A nanobody against a helical face of a DUF47 family protein

The surface covered by this nanobody was mostly helical, with charged and polar side chains interspersed among small hydrophobic patches. It belonged to a DUF47 family protein from a Chlorobiaceae bacterium. All structures and binding effects described here were computed, not measured.

Target sequence: MRANDLIKTIGNVIVEVDVIRSSLGRNTSDRVHLDNVRDELDTCQRKIVRSFIDENTEDFKKHAAALKEVDKELCRTIDDMKKLTETLANLDRFVSAVGKIVALIV

Starting nanobody: EVQLVESGGGLVQAGGSLGLSCSASGLEFRIQNMGWYRQAPGKQREFVARISFVGNTDYADTVKGRFTISRDNAKNTVYLQMNSLKPEDTAVYYCSSQVYGLPPYWGQGTLVTVSS

Predicted complex (target, then binder):
């Protein structure tokens, strides 16, 4: 996964989060959780866009592979509101994986 | 009622280390974005470190490599480990708690004095 693919992947998840957020009442626990997810992903995406990441390091390849795996799990549930609890857990894992990649920014 | 209570401040010699804690109550800690800010006499409050609800961290350039923020969700506590302290680090340190879209909560602060 290249850095440009990472930016696109984050953007796609933000769009899906925005769809789910719009269906939930403000100040509900799940809505607040999703608002935090959205804000953190937007922050991370901006950092990646404005920076350089060495894509050839073992650390980048490891964390990018982990992110890709979490993204696959996320895609299985994100369109099904009956699985919102599972989606929230996978979103937390996704945000955490993105944060580990951001930590590699030089 | 939301309460953020800082502890661990004190007097320390330059080059020394000090650990701060902030205990939170009256809120759902697991979803809070936690932070440390500081204010020296006659200066504006400035950002020191943050740790997001999932554990992602950010630091002010002036403290990178010397300070470490961490959290323990089981204890509703955020920590700031301060190493290689300098006189310039002398300030009142404030804990903050925030979720996106809502005003932050602030603690009352703990004084850190770094002597030469």

Residues are numbered sequentially along each chain, without an antibody scheme. At the start, the binder's CDR1 lay against target Val32 and Asn36, its CDR2 reached Glu40, Lys47 and the patch around Val95, and its CDR3 rested on Val32, Asp35 and Asp39. Each variant was built on the best design so far, called the reference, and compared with it.

The first variant was F53Y/G101E/L102E. Binder Phe53 had packed on target Asn36 and Val37, while in CDR3 Gly101 had no steady contact and Leu102 only grazed target Asn27. The variant was predicted to engage the target more tightly and became the reference. Tyr53 added packing on target His33 and Asp92 and a hydrogen bond to Asp92, and the new glutamates paired with target Arg21 and Arg26, respectively. Any of these could have contributed.

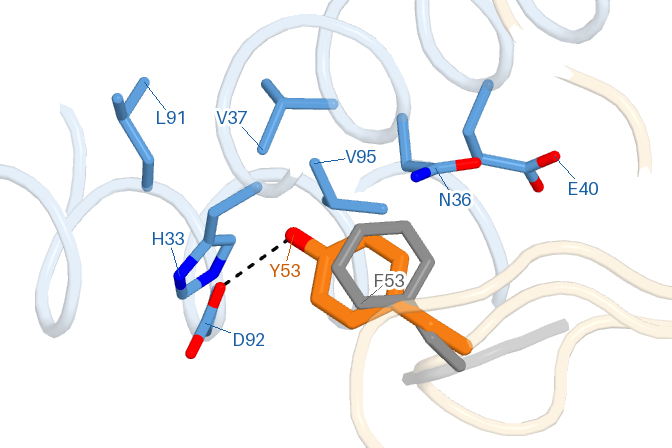
F53Y near target His33, Asn36, Val37 and Asp92, with the old side chain gray, the new one orange and target residues blue. The close-ups each come from a single predicted structure, whose polar contacts are dashed; the description keeps to bonds found in a majority of the models.

In I31M/R50S, binder Ile31 had touched target Val32 and His33, and Arg50 had formed salt bridges with target Asp39 and Glu40. The complex was expected to form less readily. Met31 lost Val32 and Ser50 made no steady contact, so the acidic pair was left without its counter-charge, a likely cost.

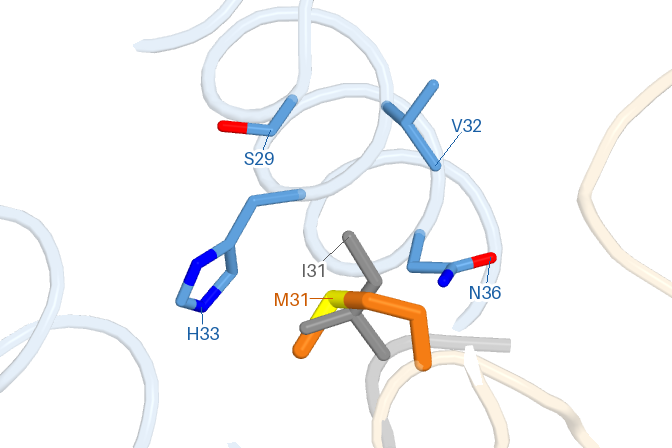
I31M beside target Val32, His33 and Asn36.

R50D/N56K changed that arginine along with binder Asn56, which had hydrogen-bonded to target Glu40 and the backbone of Val95. It greatly underperformed the reference in the prediction. No reliable pose emerged, but an aspartate facing two target carboxylates would probably be repelled.

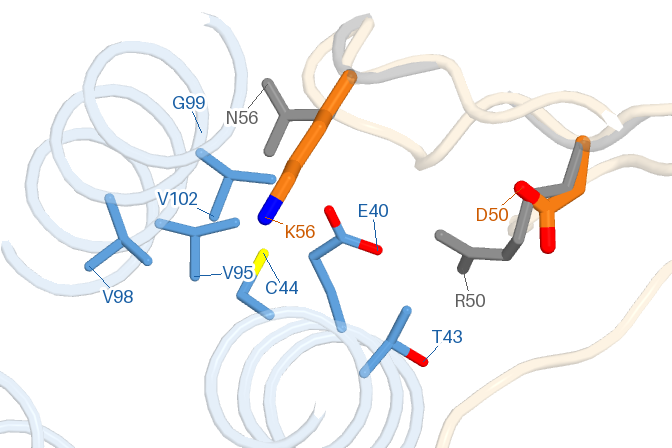
R50D/N56K laid onto the earlier pose, near target Glu40, Thr43 and Val95.

S52I/Y53K replaced binder Ser52, which sat against target Glu40, and Tyr53, which spanned target His33 to Asp92. Predicted binding was far weaker, with the placement uncertain. Isoleucine may have crowded Glu40, and lysine lacked the ring's flat packing surface.

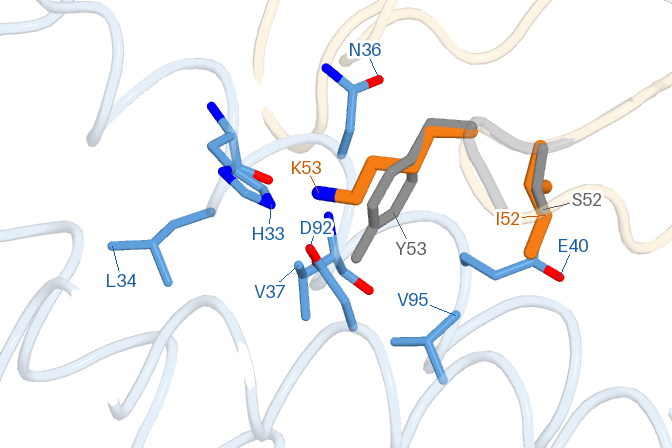
S52I/Y53K on the earlier pose, with target His33, Glu40 and Asp92.

Next came E28S/I31P/Y53N. Besides Tyr53, it changed binder Glu28, hydrogen-bonded to target Ser29, and Ile31, whose backbone bonded to target Asn36. The complex was expected to form much less readily, and its geometry was unresolved. Proline could have distorted CDR1, while asparagine was probably too short to stand in for tyrosine.

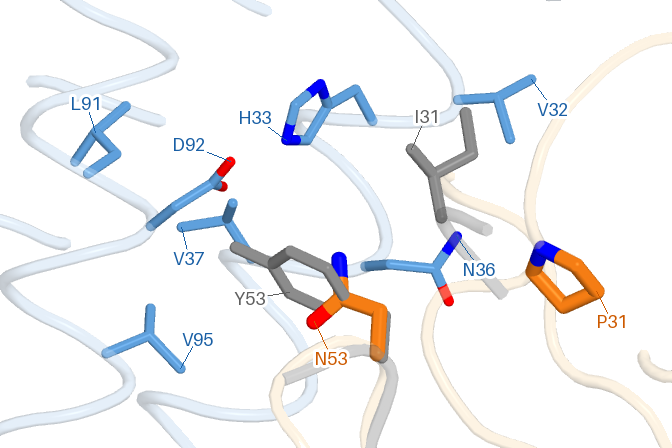
I31P and Y53N on the earlier pose, near target Val32, Asn36 and Asp92.

In Q32Y/D58L, binder Gln32 had only brushed target Val32 and Asn36, and Asp58 had made a salt bridge with target Lys47. This variant outperformed the reference in the calculation and replaced it. Tyr32 packed on Val32, and Leu58 on Lys47, whose long aliphatic stem can suit a hydrophobic neighbor. The added packing apparently outweighed both the lost salt bridge and the new proximity of binder Lys64 to Lys47.

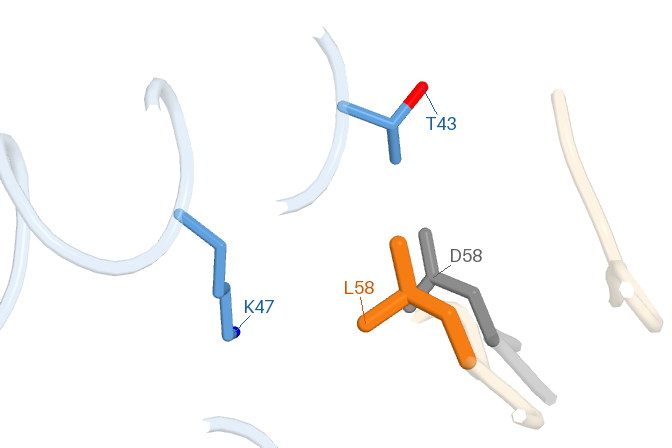
D58L beside target Thr43 and Lys47.

N33D/R50Q altered binder Asn33, hydrogen-bonded to target Asn36 and Asp39, and Arg50, which now also touched target Thr43. The binder was predicted to engage far less tightly, with no dependable pose. Adding a negative charge and removing a positive one probably left it poorly matched to the acidic helix.

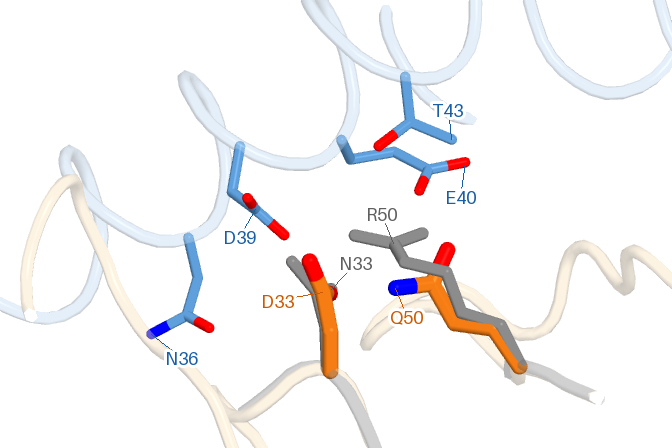
N33D/R50Q on the earlier pose, facing target Asn36, Asp39 and Glu40.

Y32N/V54S exchanged binder Tyr32, on target Val32, and Val54, on target Asp92, Val95 and Ser96. The complex was expected to form far less readily. The model gave no trustworthy arrangement, though smaller polar side chains would plausibly cover both target valines poorly.

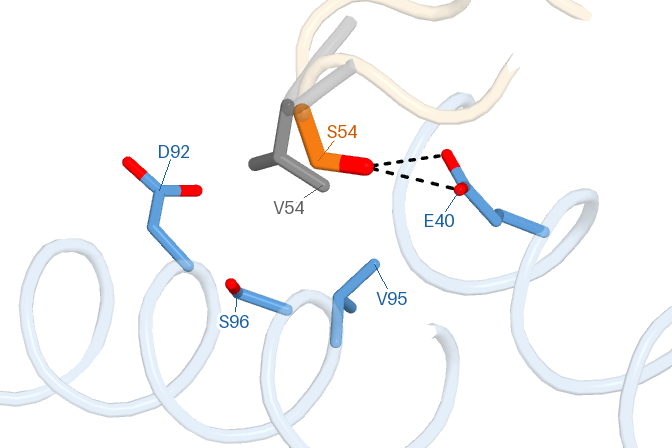
V54S near target Asp92, Val95 and Ser96.

Y32Q/Y53F restored two starting residues in place of the binder tyrosines on target Val32 and Asp92. It fell far below the reference in the prediction. Gln32 scarcely reached the target, Phe53 lost His33 and the hydrogen bond to Asp92, and binder Asn56 and Leu58 lost packing as well. An earlier reference had accommodated Gln32, which suggested that the Tyr53 hydroxyl mattered, although it was not tested alone.

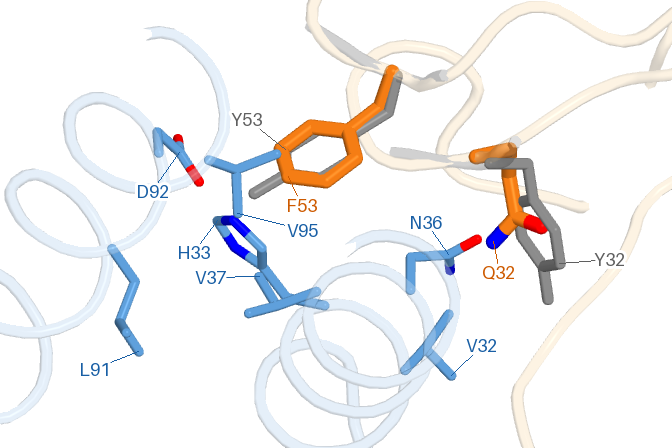
Y32Q/Y53F with target Val32, His33 and Asp92.

Y53V/N56L removed that same ring and the binder amide that linked target Glu40 to the Val95 backbone and packed on Gly99. Modelled binding was much weaker, and no pose was convincing. Neither new side chain could hydrogen-bond, which probably left polar target groups unsatisfied.

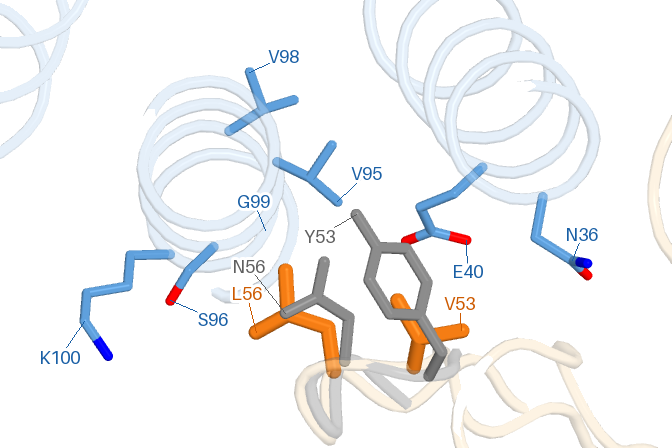
Y53V/N56L on the earlier pose, near target Asn36, Glu40 and Val95.

V54L/Y100D changed the binder's valine on the target Val95 patch and its Tyr100, which lay across target Arg21, Asp35, Arg38 and Asp39 and hydrogen-bonded to Arg38. The complex was expected to form less readily. Leu54 kept the same partners, though binder Asn56 lost its bond to the Val95 backbone. Asp100 made salt bridges with Arg21 and Arg38 but no longer covered the aspartates, so charge pairing seemed a poor substitute for a ring.

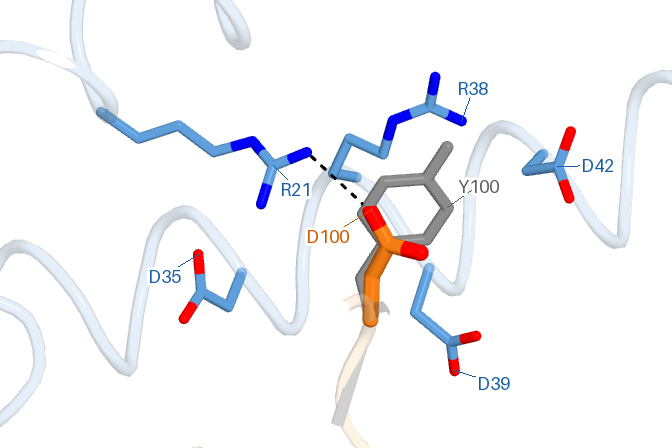
Y100D among target Arg21, Asp35, Arg38 and Asp39.

R50F/Y100I replaced the binder's arginine at target Asp39 and Glu40 and its tyrosine over target Arg38. It underperformed the reference badly in the calculation and could not be placed reliably. Phenylalanine offered the carboxylates no charge, and isoleucine presumably covered less surface than tyrosine.

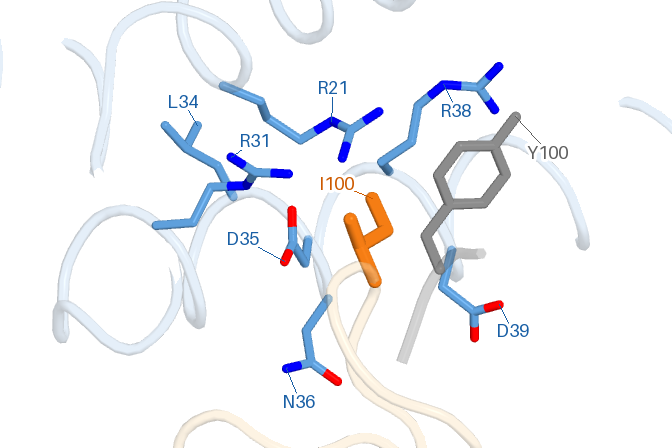
Y100I on the earlier pose, near target Asp35, Arg38 and Asp39.

E28I/Y32Q/Y53F again replaced the tyrosines on target Val32 and Asp92, along with the binder glutamate bonded to target Ser29. It was predicted to engage far less tightly, in an uncertain orientation. The two reversions had already fared very poorly together, so little could be inferred about Ile28.

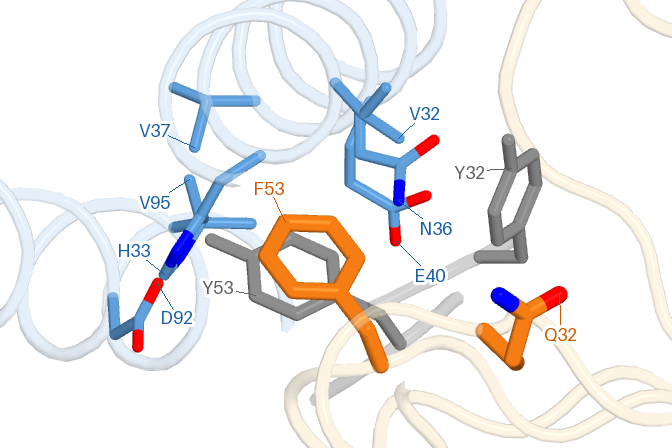
Y32Q and Y53F with target Val32, His33 and Asp92.

In R50P/V99I, binder Arg50 had paired with target Asp39 and Glu40, and Val99 had packed on target Asp35. The complex was expected to form much less readily, and no clear pose was found. Proline removed the charge and may also have disturbed the strand leading into CDR2.

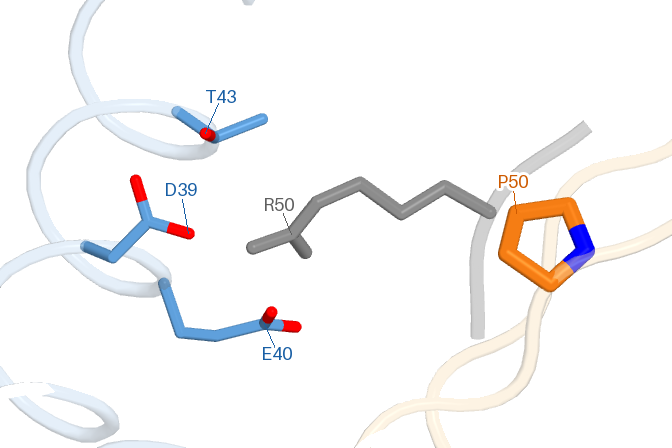
R50P opposite target Asp39, Glu40 and Thr43.

V99T/Y100W changed that valine on target Asp35 and the neighboring tyrosine bonded to target Arg38. It outperformed the reference in the prediction and was carried forward. Thr99 made only glancing contact with target Asp35 and Asn36. Trp100 gave up Arg21 and the hydrogen bond but packed on target Asp35, Arg38, Asp39 and Asp42. The broader ring was a plausible source of the gain, though the mutations were not separated.

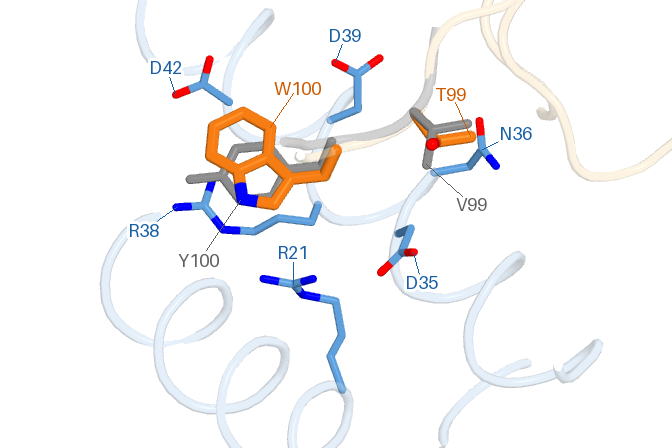
V99T/Y100W near target Asp35, Arg38, Asp39 and Asp42.

Y32Q/W100S took the binder's rings off target Val32 and the stretch from Asp35 to Asp42. Predicted binding was weaker. Gln32 and Ser100 both barely reached the target, and a new salt bridge from binder Glu101 to target Arg31 apparently did not repay the lost packing.

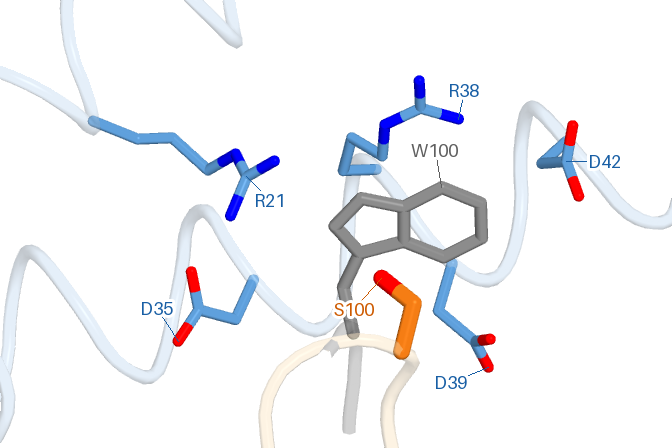
W100S near target Arg38 and Asp39.

I31M/N56Y/E101Q changed binder Ile31 on target Val32 and His33, Asn56 between target Glu40 and Val95, and Glu101, paired with target Arg21. The complex was expected to form far less readily, with its contacts undetermined. Tyrosine may have been too bulky beside target Gly99, and glutamine could not keep the salt bridge.

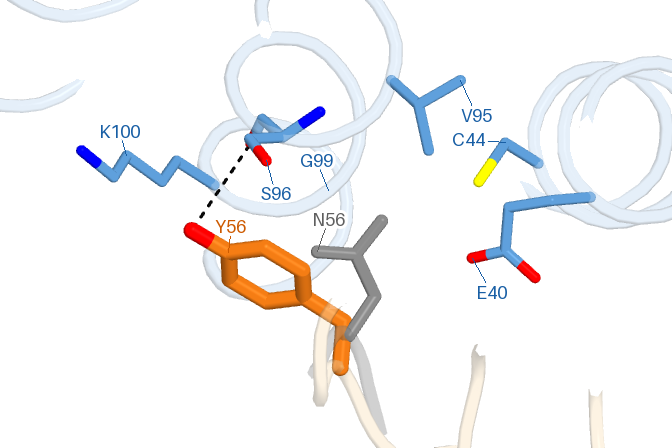
N56Y among target Glu40, Val95 and Gly99.

I31K/S52R/N56I replaced the binder's isoleucine on target Val32 and His33 and its serine and asparagine at target Glu40. It performed far worse than the reference in the calculation, without a credible pose. Arginine might have complemented Glu40, but perhaps lacked room, and the other mutations removed a hydrophobic side chain and a hydrogen-bonding amide.

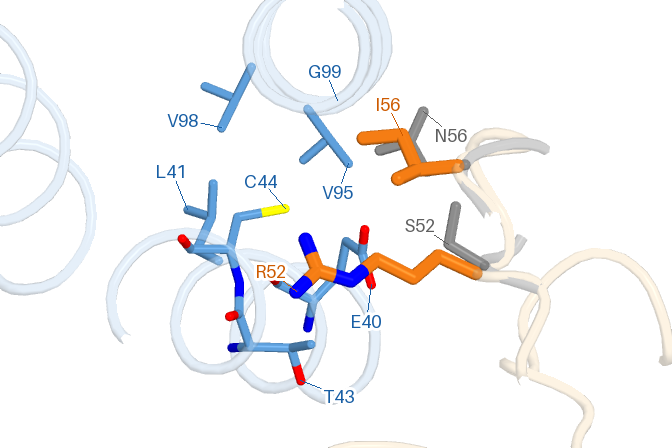
S52R and N56I on the earlier pose, near target Glu40, Thr43 and Val95.

The best design overall was therefore the V99T/Y100W variant, carrying Q32Y/F53Y/D58L/V99T/Y100W/G101E/L102E relative to the start. Its predicted binding was far better than the starting nanobody's, and its interface was modelled with confidence.

Final nanobody: EVQLVESGGGLVQAGGSLGLSCSASGLEFRIYNMGWYRQAPGKQREFVARISYVGNTLYADTVKGRFTISRDNAKNTVYLQMNSLKPEDTAVYYCSSQTWEEPPYWGQGTLVTVSS

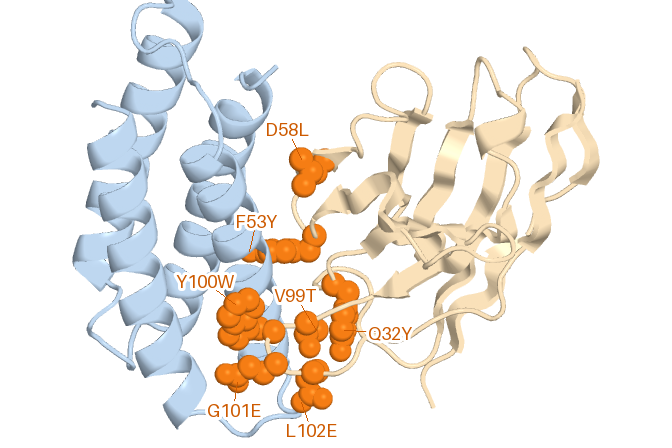
The final complex, with the target pale blue, the binder pale orange and side chains that differ from the start as orange spheres.

Since mutations always came in groups, the preferences at single positions remained inferences. At the center, the predictions favored binder Arg50 against target Asp39 and Glu40, a small Ser52, and asparagines at 33 and 56 to hydrogen-bond with Asn36, Asp39, Glu40 and the Val95 backbone. Around these they favored binder Tyr53 reaching target Asp92, Ile31 and Tyr32 over Val32, Val54 on the Val95 patch, Leu58 along Lys47, and a large aromatic at 100 across Asp35 to Asp42. At the edge, binder glutamates at 101 and 102 suited target Arg21 and Arg26. The changes to avoid, on these predictions, were losing Arg50 or Tyr53, placing acids opposite Asp39 and Glu40, putting bulk at binder positions 52 or 56, and shrinking the rings at 32 and 100.